Scientist: The target is the endonuclease subunit of the Holliday junction resolvasome RuvABC from Bradyrhizobium.

Target sequence: MTNDHRSLLVLSIYLNTRGFAFVVFEGQLSPYDWGIRETRGPRKGKRCLPRISQVIDRYAPDVLVIQDTSEQGTRRAGWISKLNGSIAGLAKDRAIPVCAYSRDQVRRALECYGCPNKQGLAEVIAKHIPAFEQYVPPPRKPWMSEDRRMGLFDAAALALLFFQSADTSAR

Starting nanobody: EVQLVESGGGLVQPGRSLTLSCAASGFTLSDSLVGWYRQAPGKQRELVAAIFGSLIFYADSVKGRFTISRDNAKNSIYLQMNSLRPEDTALYYCAAQNPSAGLKYWGQGTQVTVSS

A model of the two together, with the target as the first chain:
């Protein structure tokens, strides 16, 4: 059944030190909308939360997909972990199921697509989702910080892992 | 026409078990996001458990006590509720999202009351 992916609206949100990126999928490889939202200055978590709430309310997704920062040994900034918990709370308040994936699970998604790094993943995603091609950043050099556009592909990877996970047992 | 019919509610003592059933007609549950929601008097509706493909979701308050399952041959979902507590008292609804349009269908609800 080629149309099964249109039955759900899936919002993925990826947090990083610059703010957040999001993708709204209407099925596997079918992005409905997306965005990159930078936040500057102090208290990024508190400043991001209203904007994330606005995204959730705008799209009213059937499933929210986020990072899992609760694993022992994670090295993510404390405010990212707190914000991630707050996002899960927003979903709970709206009766939206939440799926969370660890860094290791996302790394395995990279392996599933045959790419060893984030740049390779971005290029593969853009090949399968032509609308994202314009957002593929140039290859990162050792002295450069990560391009702001990379967060879009991190958010997409979370959603693709969700669809991959659901598909393997639907049969 | 689309219908969701819940059954299995009732009055039970704390610590006991109850199984809710939801049978669907007019659409296929196996390709939908389907779940159980509950609403206690004076509270907002909350997600209890949901299933989509192989993915299963539980509210934190019910993890380890409740189990959702789907029988694709009977086009039905179930909620096994073990170790029931008074705070589980609520009207329980089955809901499914239409695969083609994102429309959400609700059953009429079945009452679960946990009391001595």
């Amino acid at each position: 059944m080629t149309n099964d992916h249109r039955s759900l609206l899936v919002l993925s949100i990826y947090l990083n030190t610059r703010g957040f990126a999001f993708v709204v999928f209407e099925g596997q490889l079918s992005p409905y909308d997306w965005g990159i939202r930078e936040t500057r200055g102090p208290r990024k978590g508190k400043r991001c939360l209203p904007r994330i709430s606005q995204v959730i309310d705008r799209y009213a997704p059937d499933v929210l997909v986020i990072q899992d920062t609760s694993e022992q040994g994670t090295r993510r900034a404390g405010w990212i972990s707190k914000l991630n918990g707050s996002i899960a709370g927003l979903a709970k308040d709206r009766a939206i199921p939440v799926c969370a994936y660890s860094r290791d699970q996302v790394r395995r998604a990279l392996e599933c697509y045959g790419c060893p790094n984030k740049q390779g993943l971005a290029e593969v995603i853009a090949k399968h989702i032509p609308a994202f091609e314009q957002y593929v950043p140039p290859p990162r050099k050792p002295w450069m910080s990560e391009d702001r556009r990379m967060g879009l592909f991190d958010a997409a990877a979370l959603a693709l892992l969700f669809f991959q996970s659901a598909d393997t047992s639907a049969r | 026409e689309v219908q969701l019919v819940e059954s299995g509610g009732g009055l039970v003592q704390p610590g006991r078990s109850l199984t809710l059933s939801c049978a669907a007609s007019g659409f296929t549950l196996s390709d939908s996001l389907v779940g159980w929601y509950r609403q206690a008097p004076g509270k907002q509706r909350e997600l209890v458990a949901a299933i989509f493909g192989s993915l299963i979701f539980y509210a934190d308050s019910v993890k380890g006590r409740f189990t959702i399952s789907r029988d694709n041959a009977k086009n039905s979902i179930y909620l096994q509720m073990n170790s029931l507590r008074p705070e589980d008292t609520a009207l329980y609804y089955c809901a499914a999202q239409n695969p083609s349009a994102g429309l959400k269908y609700w059953g009429q609800g079945t009452q679960v009351t946990v009391s001595s």

Colleague: Nothing here is assayed; all structures and effects on binding are a model's predictions.

Scientist: Briefly, what does the nanobody's P99->V, numbered sequentially along the chain, do to binding?

Colleague: It greatly improves predicted binding. The CDR3 proline only grazes target R6 and S7, whereas valine rests against target L8. Binder N98 gains a backbone hydrogen bond with that leucine, binder Q97 bonds to the backbone of target R6, and binder Y93 meets target M1. Removing the rigid proline may let this version of the loop settle against the target. This becomes the baseline.

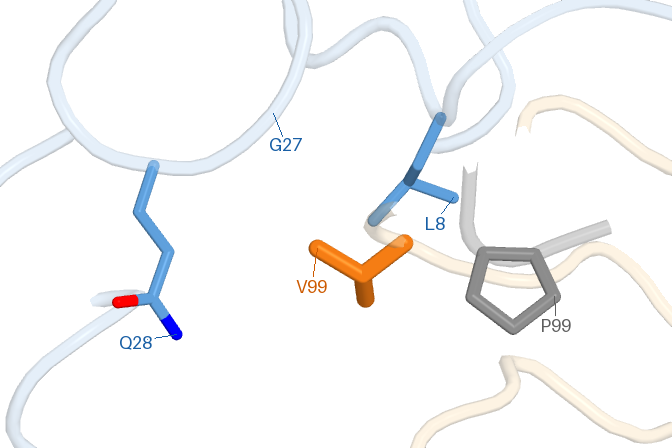
P99->V near target L8, G27 and Q28, with the old binder laid onto the new pose, the old side chain gray, the new one orange and target residues blue. These views use one predicted model apiece and draw its polar contacts as dashes; the discussion ignores those that don't recur across predictions.

Scientist: Does G53->I favour binding or disfavour it?

Colleague: It strongly disfavours it in the model, so glycine stays. This CDR2 residue lightly touches target A166, D167 and T168. Isoleucine may be too bulky there, but the candidate has no reliable pose to inspect.

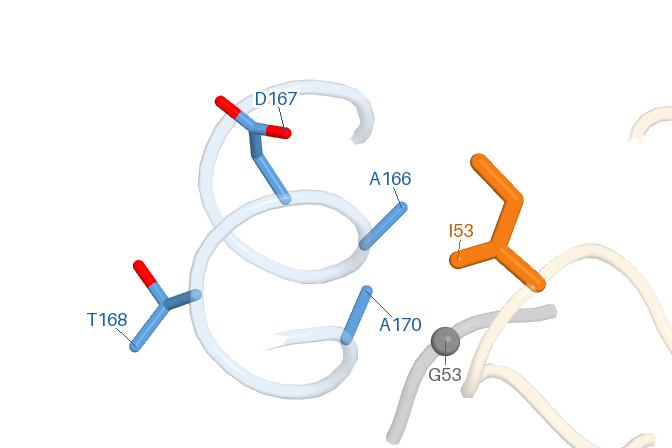
G53->I beside target A166, D167, T168 and A170.

Scientist: Before I put L29->F on the order sheet, does it hurt binding?

Colleague: Yes, predicted binding suffers badly, so leucine stays. Neither residue makes a steady target contact from this CDR1 position, yet binder Y93 and W106 both lose touch with target M1. The effect may be indirect, through the nanobody's own packing.

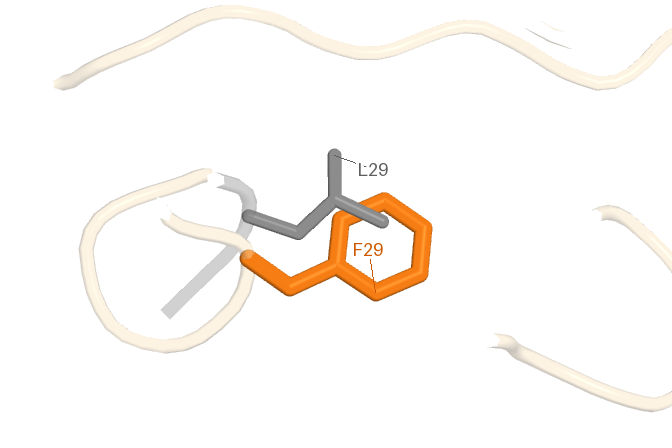
L29->F, with no target residue close enough to draw.

Scientist: Would ordering G53->W give me a better binder than I have now?

Colleague: No, a far worse one is predicted, and the baseline stands. As with isoleucine, the model cannot place the binder confidently. Both results suggest that the spot beside target A166 to T168 has little room, or that CDR2 needs a backbone shape that glycine adopts easily.

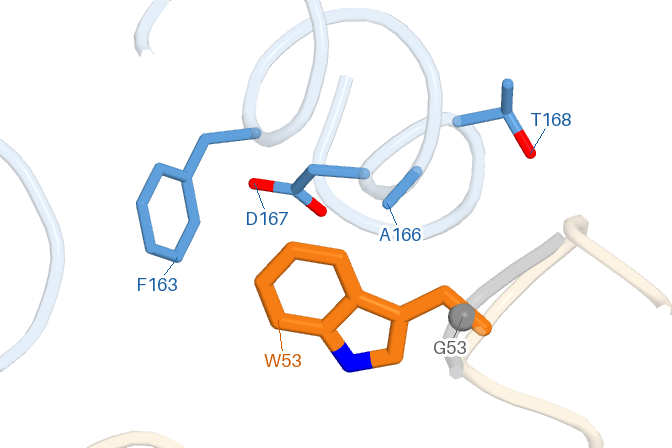
G53->W beside target F163, A166, D167 and T168.

Scientist: Predict the consequence of Q97->R with V99->P for target engagement.

Colleague: Probably weaker engagement, so the pair is set aside. In CDR3, arginine forms a salt bridge with target D62 but lacks glutamine's hydrogen bond to the target R6 backbone. Proline gives up valine's packing against target L8. Backbone bonds from binder N98 and G102 to target L8 and R6 also go. This candidate alone cannot apportion the blame.

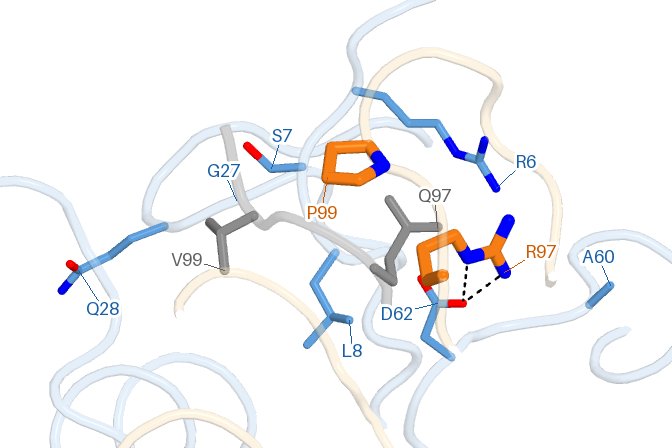
Q97->R and V99->P with target residues including R6, S7, L8 and D62.

Scientist: Briefly, what about Q97->R alone?

Colleague: It improves predicted binding and joins the baseline. Arginine keeps the bond to the target R6 backbone and adds salt bridges with target D4 and D62. These plausibly outweigh its closeness to the positive R6 and the loss of binder N98's backbone bond and binder K104's salt bridge. The comparison points to proline as the liability in the previous pair.

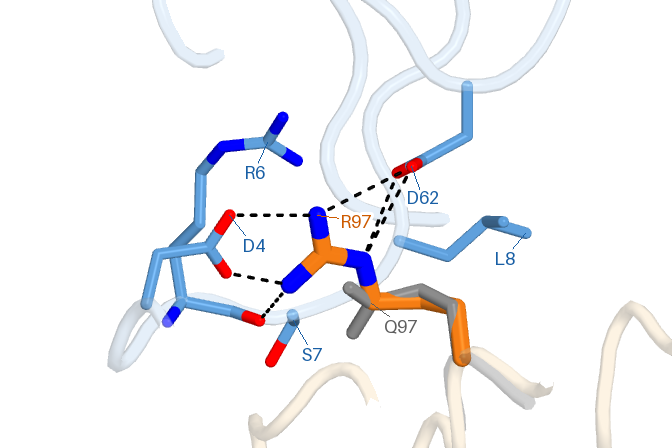
Q97->R among target D4, R6, S7, L8 and D62.

Scientist: Does L33->M favour binding or disfavour it?

Colleague: It disfavours it, by prediction. This CDR1 leucine lies against target L8 and D62. Methionine keeps L8 but trades D62 for target V63 and P97. Both side chains are hydrophobic, so the compact, branched shape may simply fit better. Leucine stays.

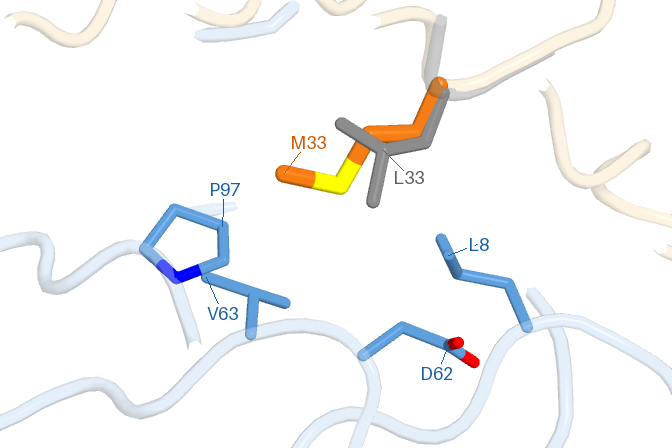
L33->M with target L8, D62, V63 and P97.

Scientist: Before I order F52->Y with R97->S, does that pair hurt binding?

Colleague: Yes, modelled binding suffers, and neither is kept. In CDR2, tyrosine retains phenylalanine's contacts with target L8, F162 and A166, though not T168. Serine hydrogen-bonds to target D62 but cannot replace arginine's salt bridges or reach. The pose shifts, and binder L33, S54 and L103 lose contacts. Losing arginine seems the likelier cause, though it isn't isolated.

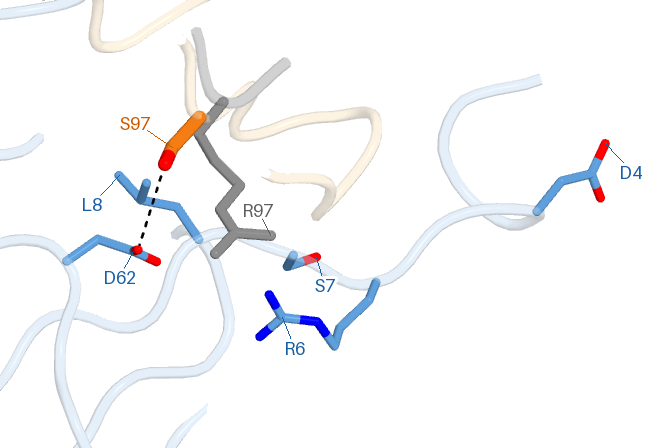
R97->S with target D4, R6, S7, L8 and D62.

Scientist: Would ordering K104->T give me a better binder?

Colleague: No, a much worse one is expected, so lysine stays. This CDR3 lysine only brushes target N3, D4 and D62, and threonine is similarly peripheral, while binder R97 even gains a bond to the target S7 backbone. Positive charge near those aspartates may matter, but the contacts don't explain so large a drop.

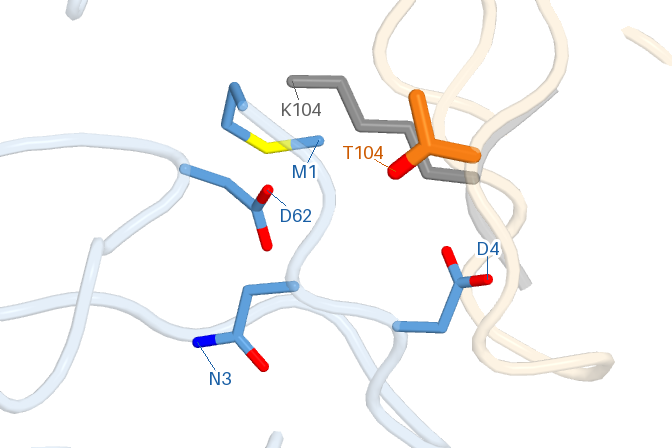
K104->T near target M1, N3, D4 and D62.

Scientist: Predict the consequence of L103->G for target engagement.

Colleague: Probably stronger engagement, making this the baseline. The CDR3 leucine leans on target H5, whereas glycine forms a backbone-to-backbone hydrogen bond with target R6, taking over from binder G102. Glycine's flexibility may permit a better alignment of the two chains. The gain comes despite binder S54 losing its bonds to target A166.

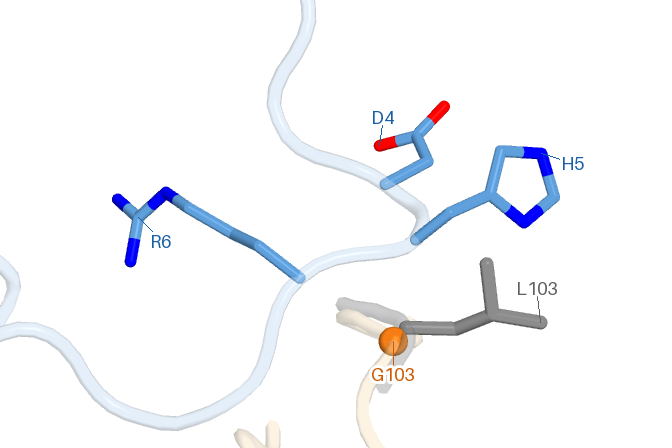
L103->G alongside target D4, H5 and R6.

Scientist: Briefly, what does G103->Y do to binding?

Colleague: It impairs predicted binding, so glycine stays. Tyrosine sits against target H5, as leucine did, and the bond with target R6 moves back to binder G102. Binder F52 also loses contact with target L8. Side-chain packing here seems a poor exchange for glycine's backbone bond.

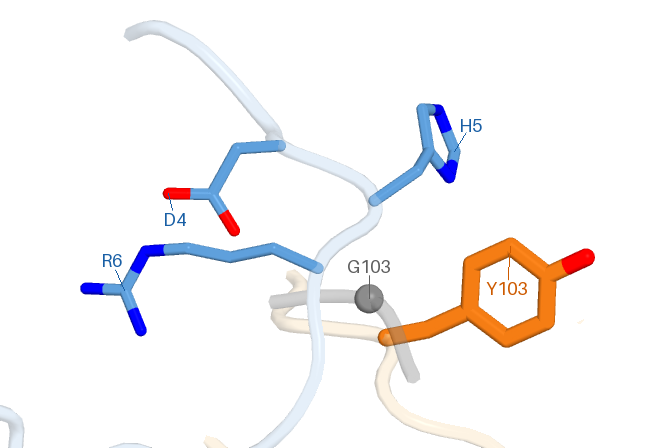
G103->Y alongside target D4, H5 and R6.

Scientist: Does G102->S favour binding or disfavour it?

Colleague: Neither, it seems from the prediction. Serine presses against target H5 and R6, which this CDR3 glycine only skims. Binder N98 regains its backbone bond with target L8, while binder V99 loses its packing there. The changes may cancel, and the baseline keeps glycine.

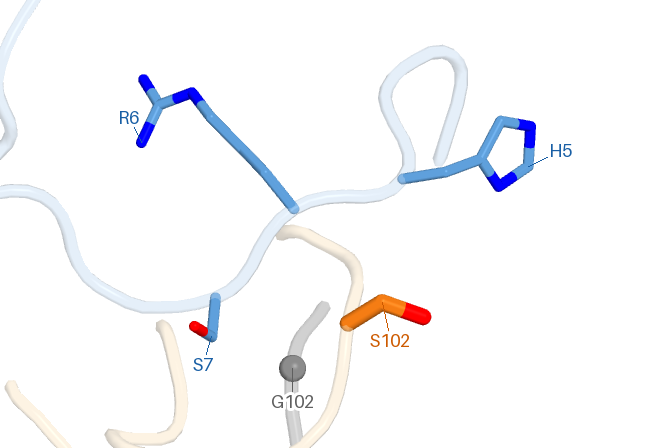
G102->S next to target H5, R6 and S7.

Scientist: Before G103->A goes on the order sheet, does it hurt binding?

Colleague: Yes, computed binding suffers, and glycine again stays. Alanine loses the backbone bond with target R6 and hardly reaches target D4. Since even a methyl group is unfavourable, as are leucine and tyrosine, the position probably depends on glycine's backbone freedom.

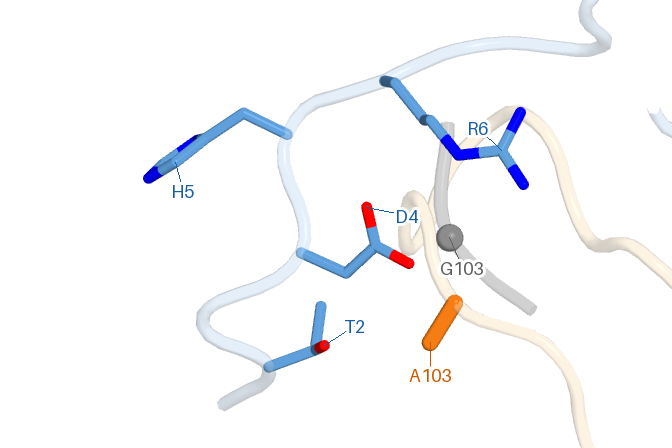
G103->A near target T2, D4, H5 and R6.

Scientist: Would ordering V99->P on this baseline give me a better binder?

Colleague: No, an equivalent one is predicted, and valine stays. Proline makes only glancing contact with target L8, where valine packs, while binder S54 regains a backbone bond with target A166. Proline's earlier penalty therefore seems to depend on context. Perhaps the loop accommodates it now that binder G103 supplies flexibility.

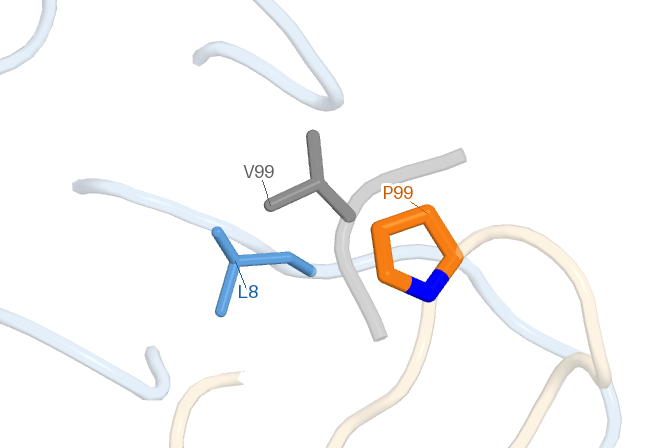
V99->P beside target L8.

Scientist: Predict the consequence of F52->Y with S54->A for target engagement.

Colleague: Probably stronger engagement, and both CDR2 substitutions enter the baseline. Tyrosine covers the same target residues as phenylalanine: L8, F162 and A166. Serine's hydrogen bond to the target S165 backbone gives way to one between alanine's backbone and that of target A166. That may seat the loop better, but neither substitution appears alone, so the credit belongs to the pair.

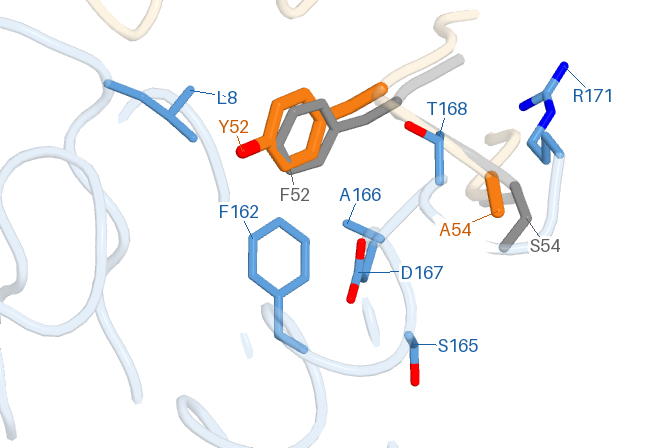
F52->Y and S54->A with target residues including L8, F162, S165 and A166.

Scientist: Briefly, what do L33->S and Y105->S together do to binding?

Colleague: They severely impair predicted binding, so neither is kept. In the baseline, CDR1's L33 contacts target L8 and D62, and CDR3's Y105 rests on target T2. Small polar serines would probably remove much of that packing, but there is no trustworthy pose, and their effects cannot be separated.

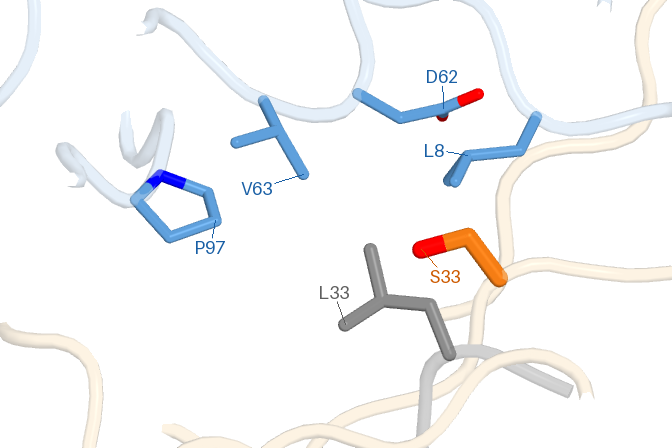
L33->S with target L8, D62, V63 and P97.

Scientist: Does V99->S favour binding or disfavour it?

Colleague: Neither, according to the model, so valine stays. In this baseline, valine's backbone hydrogen-bonds to target S7. Serine instead lies against target L8, and binder K104 gains a backbone bond with target D4. A hydrophobic side chain appears unnecessary here in this context.

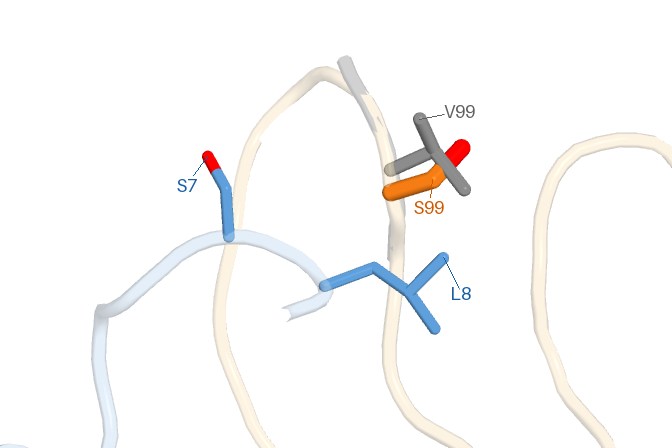
V99->S beside target S7 and L8.

Scientist: Which design comes out best overall?

Colleague: The one carrying F52->Y, S54->A, Q97->R, P99->V and L103->G. It is predicted to bind far better than the start, with a confidently modelled interface.

Final sequence: EVQLVESGGGLVQPGRSLTLSCAASGFTLSDSLVGWYRQAPGKQRELVAAIYGALIFYADSVKGRFTISRDNAKNSIYLQMNSLRPEDTALYYCAARNVSAGGKYWGQGTQVTVSS

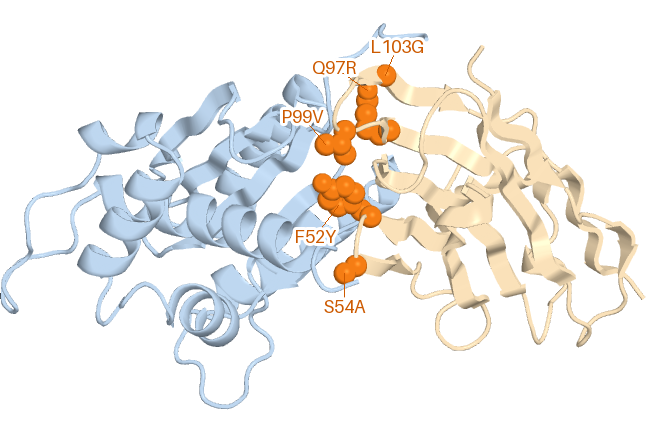
The whole final complex, with the target pale blue, the binder pale orange and side chains that differ from the start as orange spheres.

Scientist: So what does this target want from a binder?

Colleague: The predictions favour a largely hydrophobic face, with leucine at binder position 33 against target L8 and D62, and an aromatic ring at 52 against target L8, F162 and A166, best as tyrosine paired with alanine at 54. Binder Y37, L47 and F57 cover target A95 and P97 to C99, and binder L55 meets the target helix around F162, though no candidate varies these four.

In CDR3, they favour arginine at 97 to pair with target D62, and glycine at 103, probably for flexibility beside the target's N-terminal segment. Valine at 99 helps early, but later baselines tolerate proline or serine. They argue against bulk at binder position 53, phenylalanine at 29, methionine at 33, threonine in place of K104, and trimming L33 and Y105 to serine together.